Researcher: The target is the iron-sulfur cluster assembly protein CyaY from Myxococcota.

Target sequence: MERGRFAKLSSKALEHIDDWLGDLEHEDLDVDLAGDVLTLSFSDGGRFIINAHSAAGQIWMAANKDAWHFDYDEATDRWVASKNGDELMATVARTVGARLGQTITP

Starting minibinder: MIDELERELRRLFREASPEIRRKFRREVDFIFRLLRRFRAAGGGAGAEEEEQIVIIFMEGGIEIMREYERAQR

This is the structural model for those sequences.
């Protein structure tokens, strides 16, 4: 994938997550997007990091001691981890929801 | 383990061609910001998870830099 296209697609994805989770206005979750790094900070002291890794052409995520490397799937307009098929938005919803103790949906 | 990962990442970046160094500069800078944050915190709530974040990004960075190093022969 060309670098300009990666930057556009990944920026769109991170901005979408930032808007979505920020709009929750949950007292136990702070959302901060700075450049290509999206940081989710929880009141229990934990953090999830979602990073647009331009050198790899992937979105990388670290949450609850787990890691994902998401590739963009042109056919479905989704970011999918090649190792296990996890999709970015669903993964964020599941991990954040579990951490907050409530169901959230993309 | 973080000290060993830091040494290897610094070696890979230092020994990289100018092209690879430019390609990975932002990501390597980010990884070192994570490391500095972890070391400055000195423990406390979430310290174990912070350590894992640093390890995840360092190991990932090393893996992909090694792939580029091999591809350049």
């Amino acid at each position: 994938m060309e670098r300009g296209r990666f930057a556009k697609l990944s920026s769109k994805a991170l901005e979408h997550i930032d808007d979505w989770l920020g709009d929750l206005e949950h007292e136990d979750l702070d959302v901060d997007l700075a450049g290509d790094v999206l940081t989710l900070s929880f009141s229990d002291g934990g953090r999830f990091i979602i990073n647009a890794h331009s050198a790899a052409g992937q979105i990388w995520m670290a949450a609850n001691k787990d890691a994902w490397h998401f590739d963009y799937d042109e056919a479905t307009d989704r970011w999918v981890a090649s190792k296990n098929g996890d999709e970015l938005m669903a993964t964020v919803a599941r991990t954040v929801g579990a951490r907050l103790g409530q169901t959230i949906t993309p | 383990m973080i000290d060993e990962l830091e040494r290897e990442l610094r070696r890979l970046f230092r020994e990289a061609s100018p092209e690879i160094r430019r390609k990975f500069r932002r990501e390597v800078d980010f990884i070192f910001r994570l490391l500095r944050r972890f070391r400055a915190a000195g423990g406390g709530a979430g310290a174990e998870e912070e350590e894992q974040i640093v390890i995840i990004f360092m190991e990932g960075g090393i893996e992909i830099m090694r792939e580029y190093e091999r591809a350049q022969r």

Modeller: All structures and outcomes here come from a structure prediction model, with no binding measured.

Researcher: The first variant changes binder lysine 23 to glycine, glutamate 48 to arginine and isoleucine 56 to arginine. On the target, the lysine touches Arg3 and Ala55, the glutamate pairs with Lys65, and the isoleucine covers Ala62 and Ala67. What happens?

Modeller: The modelled interaction gets much weaker, and the binder has no reliable placement. Repulsion from target Lys65, crowding at the alanines or a loosened helix could each contribute.

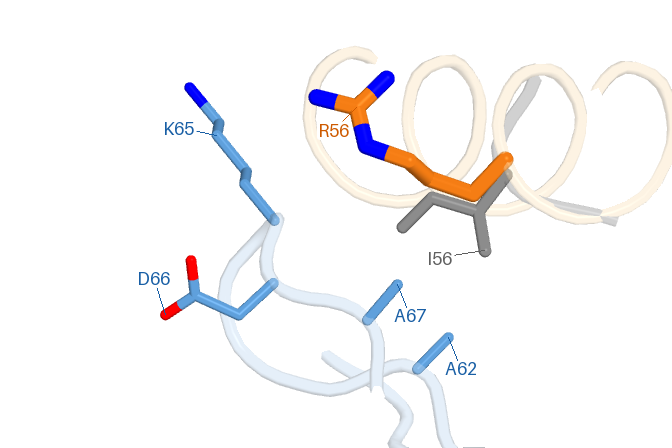
Isoleucine 56 to arginine, overlaid on the reference pose near target Ala62 and Ala67, with the old side chain gray, the new orange and target residues blue. Dashes in these pictures mark polar contacts in a single prediction; only those that persist from model to model count as bonds in the text.

Researcher: What about leucine 34 to alanine, glutamate 49 to glutamine and isoleucine 53 to threonine? The leucine grazes target Arg47, the glutamate pairs with target Arg99, and the isoleucine lies against target Arg47 and Ile49.

Modeller: This is a far poorer predicted binder, with no dependable pose. Losing nonpolar bulk and a salt bridge together may be responsible.

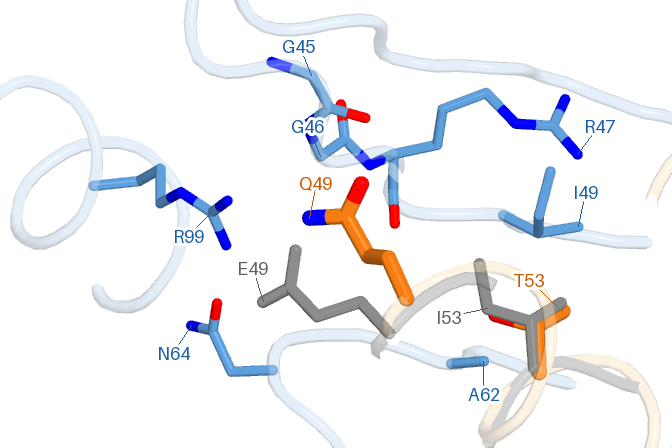
Glutamate 49 to glutamine and isoleucine 53 to threonine, overlaid on the reference pose near target Arg47, Ile49 and Arg99.

Researcher: And phenylalanine 32 to leucine, at a second-helix position without steady target contact?

Modeller: By the model, binding is much less likely. The leucine makes no steady contact either, but binder Ile53 loses target Arg47 and Ile49, while binder Ile64 gains target Trp60. The phenylalanine may help position the helices.

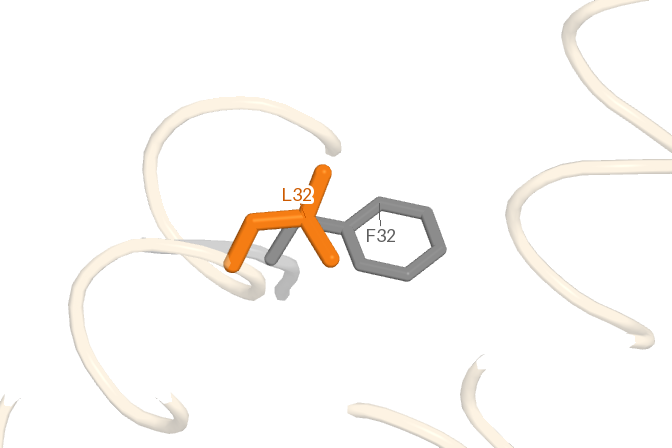
Phenylalanine 32 to leucine, with no target residue close enough to draw.

Researcher: In the third helix, what does glutamine 52 to phenylalanine do? The glutamine rests against target Lys65.

Modeller: It makes the modelled interaction much weaker. The ring still meets that lysine, but binder Phe30 loses target Asn51 and binder Ile56 loses target Ala62, suggesting that the added bulk shifts the interface.

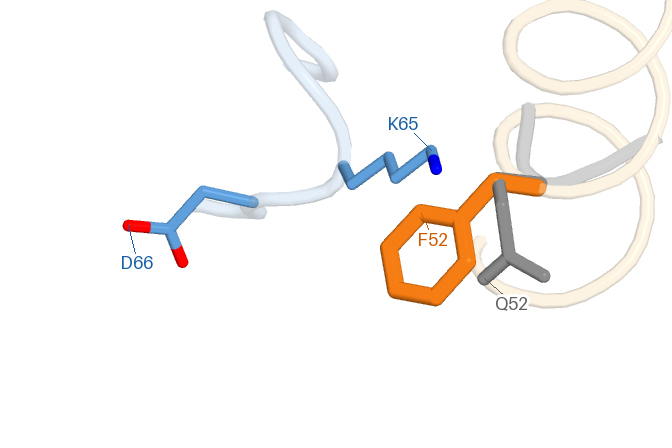
Glutamine 52 to phenylalanine, beside target Lys65 and Asp66.

Researcher: How does glutamate 27 to glutamine fare? This second-helix glutamate sits near the target's Asp36, touches its His53, and hydrogen-bonds to its Ser54 and Ala55.

Modeller: The variant is a better predicted binder and becomes the reference. Glutamine keeps target His53 and trades the earlier hydrogen bonds for one to target Asn51, while binder Ile64 gains target Trp60. Removing a negative charge near the aspartate probably helps.

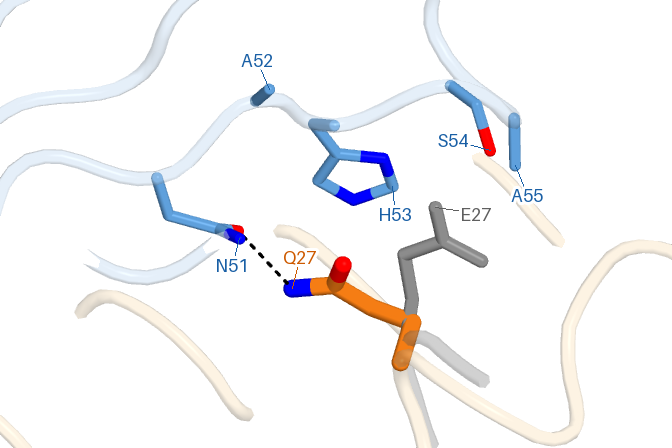
Glutamate 27 to glutamine, with target Asn51, His53, Ser54 and Ala55.

Researcher: Next come phenylalanine 30 to tyrosine, glutamate 49 to tyrosine and isoleucine 56 to leucine. On the target, the phenylalanine covers Val37, Ile49 and Asn51, the glutamate meets Lys65 and Arg99, and the isoleucine touches Ala62 and Ala67.

Modeller: That combination is much less likely to bind, by the model, and its placement is uncertain. A lost salt bridge or a hydroxyl on a largely nonpolar patch might matter, but the effects cannot be separated.

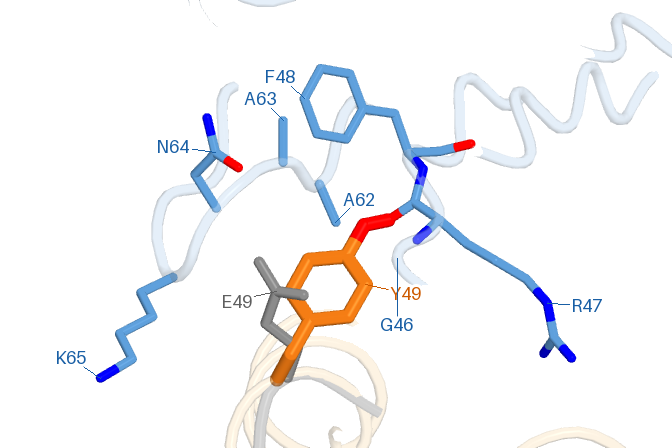
Glutamate 49 to tyrosine, near target Arg47, Asn64 and Lys65.

Researcher: What of glycine 43 to asparagine, in a binder loop with no lasting target contact?

Modeller: Predicted binding is essentially unchanged, so the reference keeps glycine. The asparagine also stays off the target, which probably explains the tolerance.

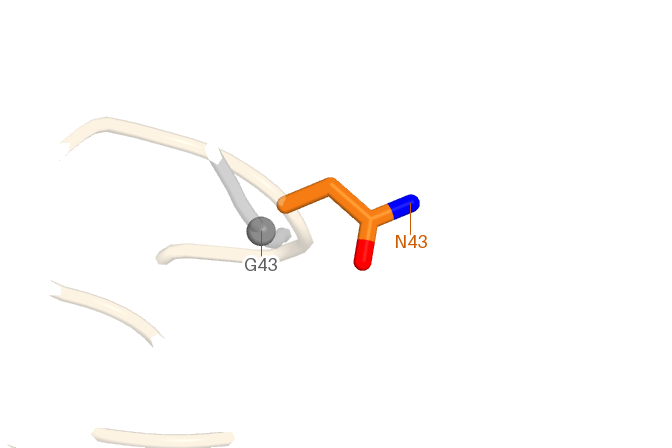
Glycine 43 to asparagine, with no target residue near enough to show.

Researcher: Take arginine 26 to serine, phenylalanine 30 to leucine and isoleucine 56 to lysine. The arginine pairs with target Asp36, the phenylalanine covers the patch around target Ile49, and the isoleucine meets target Ala62 and Ala67.

Modeller: The modelled interaction gets far weaker. Serine loses the salt bridge, leucine misses target Ile49, and lysine keeps only target Ala67. Any of these losses could contribute.

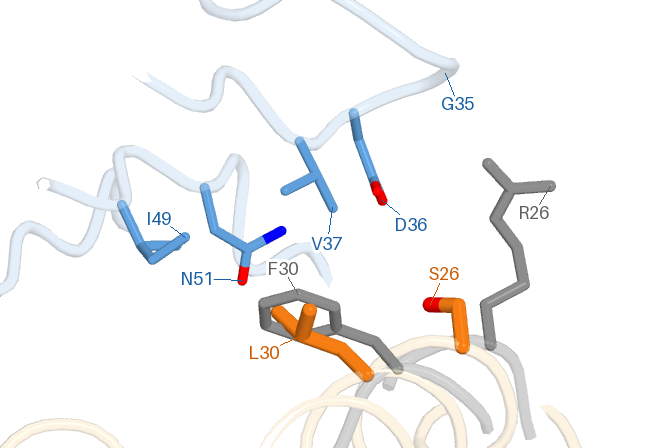
Phenylalanine 30 to leucine and arginine 26 to serine, with target Asp36, Val37, Ile49 and Asn51.

Researcher: And phenylalanine 24 to methionine, isoleucine 56 to aspartate and phenylalanine 57 to leucine? On the target, the first touches Ala55, the second Ala62 and Ala67, and the third Ile49, Asn51 and Trp60.

Modeller: Together they give a much poorer predicted binder that finds no convincing pose. Burying a charge against alanines is plausibly costly, as is removing two rings.

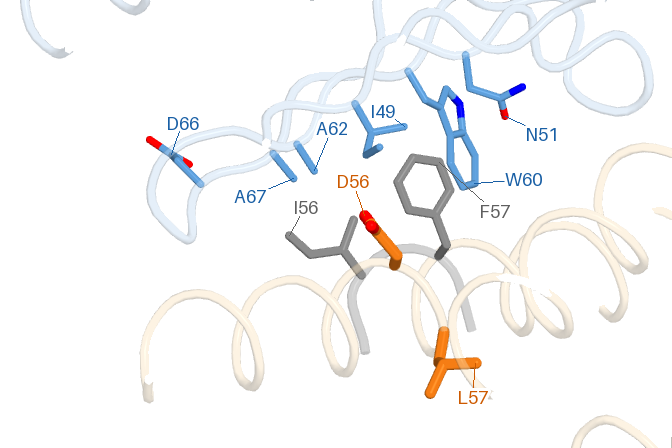
Phenylalanine 57 to leucine and isoleucine 56 to aspartate, overlaid on the reference pose near target Ile49, Trp60, Ala62 and Ala67.

Researcher: What about only phenylalanine 24 to histidine, at that contact with target Ala55?

Modeller: The modelled interaction gets weaker. Histidine keeps the contact, but binder Ile64 loses target Ala56, and binder Tyr68 loses its hydrogen bond to the target's Ala55 backbone. A more polar ring may suit this loop less well.

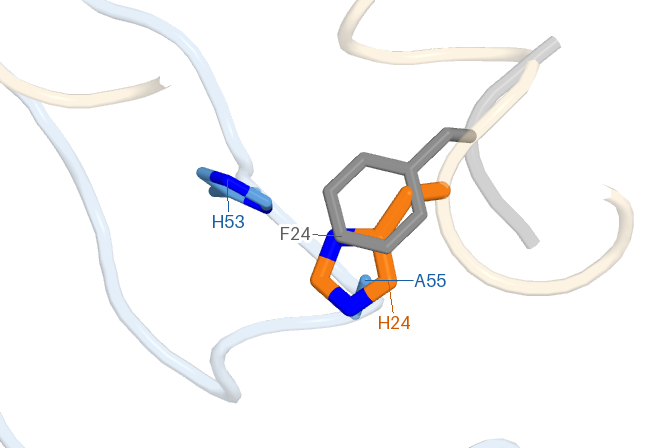
Phenylalanine 24 to histidine, beside target His53 and Ala55.

Researcher: Binder Arg37 lies against target Arg47 despite their like charges. What follows from arginine 37 to tryptophan?

Modeller: Binding becomes much less likely, by the model. Tryptophan only brushes the target arginine, so the original packing may be worth more than the repulsion costs.

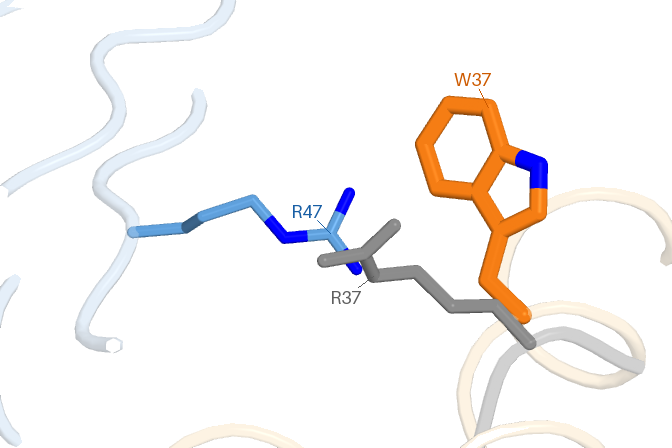
Arginine 37 to tryptophan, beside target Arg47.

Researcher: And phenylalanine 57 to tyrosine, where the third helix meets target Ile49, Asn51 and Trp60?

Modeller: It is a poorer predicted binder. Tyrosine keeps those partners, adds target Ala62, and hydrogen-bonds to the target's Asn51 and Trp60 backbone. The contacts don't explain the decline, though stripping water from the hydroxyl may be costly.

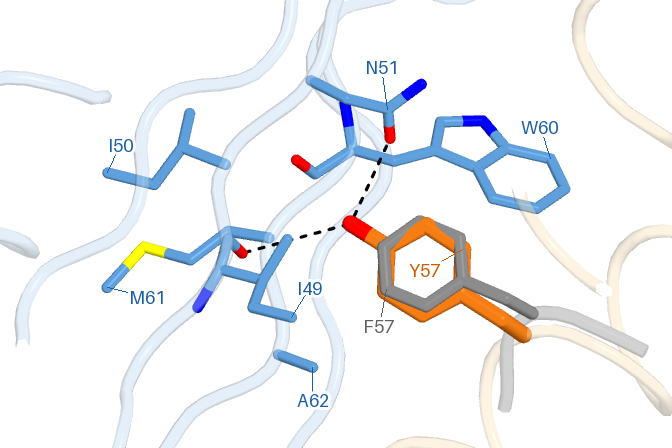
Phenylalanine 57 to tyrosine, among target Ile49, Asn51, Trp60 and Ala62.

Researcher: Binder Glu50 forms a salt bridge with target Arg47. How does glutamate 50 to serine fare?

Modeller: The modelled interaction gets much weaker. Serine has no stable target contact, probably being too short and lacking the charge to hold the arginine.

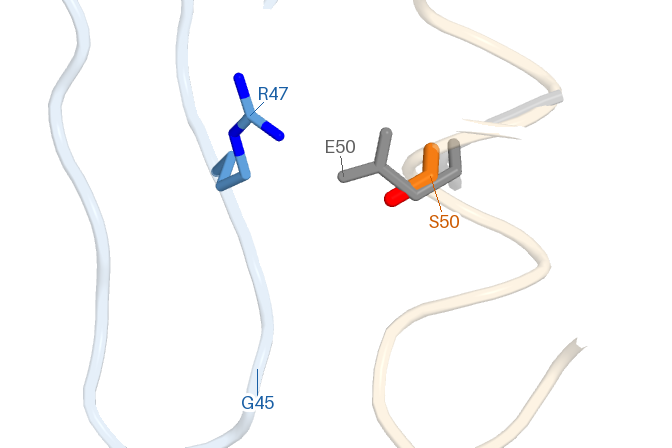
Glutamate 50 to serine, near target Gly45 and Arg47.

Researcher: Consider phenylalanine 30 to methionine, isoleucine 53 to proline and isoleucine 64 to threonine. On the target, the first covers Val37, Ile49 and Asn51, the second Arg47 and Ile49, and the third Ala56 and Trp60.

Modeller: The result is a far poorer predicted binder. Methionine misses target Ile49, threonine hardly reaches target Trp60, and binder Glu48 and Glu50 lose their salt bridges. Proline retains both contacts but may distort the third helix.

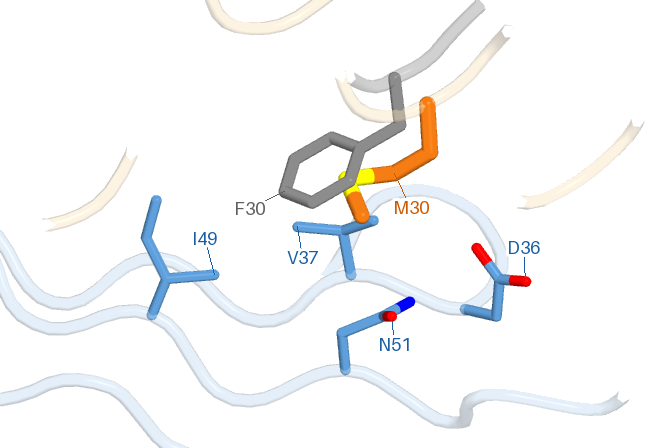
Phenylalanine 30 to methionine, with target Asp36, Val37, Ile49 and Asn51.

Researcher: What does glutamate 50 to methionine do, at the salt bridge with target Arg47?

Modeller: By the model, this variant is less likely to bind. Methionine only skims the arginine. With serine also falling short, the negative charge appears to matter beyond length alone.

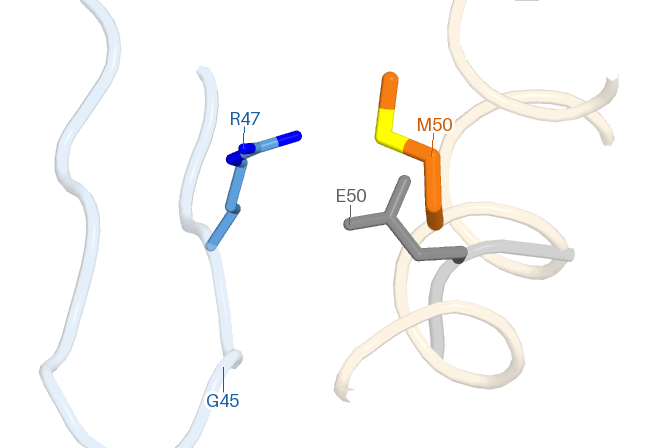
Glutamate 50 to methionine, near target Gly45 and Arg47.

Researcher: And phenylalanine 30 to methionine by itself, over target Val37, Ile49 and Asn51?

Modeller: The modelled interaction gets far weaker. Of those contacts, only the asparagine remains. A flexible, unbranched chain may fill this patch poorly.

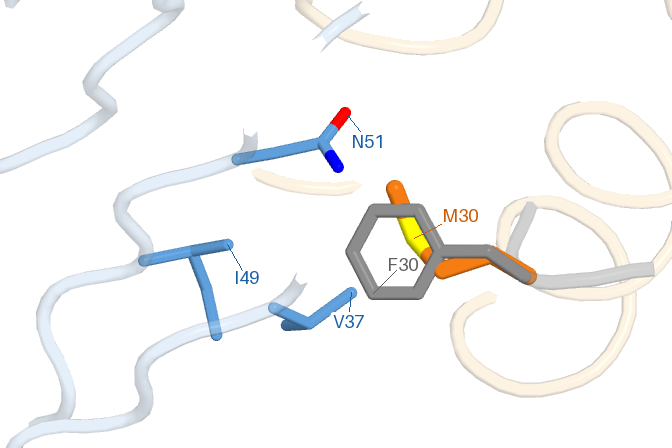
Phenylalanine 30 to methionine, facing target Val37, Ile49 and Asn51.

Researcher: What about phenylalanine 30 to leucine, glycine 61 to glutamate and isoleucine 64 to alanine? The phenylalanine covers that same patch, the glycine grazes target Trp60, and the isoleucine touches target Ala56 and Trp60.

Modeller: The modelled interaction gets stronger, making this the reference. Leucine keeps target Val37 and Asn51, glutamate lies against target His53 and hydrogen-bonds to it, and alanine still meets target Trp60. Binder Phe24 also gains target His53. The new hydrogen bond may help, but no variant isolates any of these substitutions.

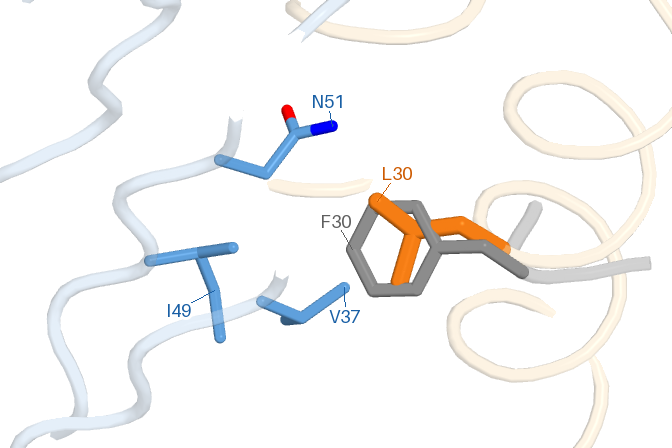
Phenylalanine 30 to leucine, facing target Val37, Ile49 and Asn51.

Researcher: Which design is best overall?

Modeller: This reference, a far better predicted binder than the start. It carries glutamate 27 to glutamine, phenylalanine 30 to leucine, glycine 61 to glutamate and isoleucine 64 to alanine.

Final sequence: MIDELERELRRLFREASPEIRRKFRRQVDLIFRLLRRFRAAGGGAGAEEEEQIVIIFMEGEIEAMREYERAQR

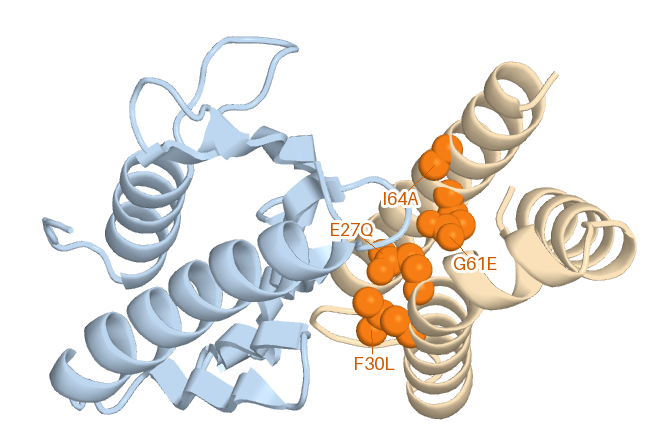
The final complex, with the target pale blue, the binder pale orange and side chains that differ from the start as orange spheres.

Researcher: What does this target want from a binder?

Modeller: The predictions favor a nonpolar center, with binder Leu30, Leu34, Ile53, Ile56 and Phe57 covering the target's strands around Val37, Ile49, Trp60 and Ala62. Beside it, they favor neutral binder Gln27 bonding to target Asn51 and, at least alongside binder Leu30 and Ala64, a glutamate at 61 bonding to target His53. Salt bridges line the rim, where binder Arg26, Glu48, Glu49 and Glu50 pair with target Asp36, Lys65, Arg99 and Arg47 respectively, though only the last pair is probed alone.

In the binder, the predictions disfavor more polar rings at 24 and 57, methionine at 30, an uncharged residue at 50, and bulky aromatics at 37 and 52. Charges at 56 and threonine or proline at 53 look risky, but appear only in combinations. The predictions also favor keeping binder Phe32, which may support the interface without being part of it.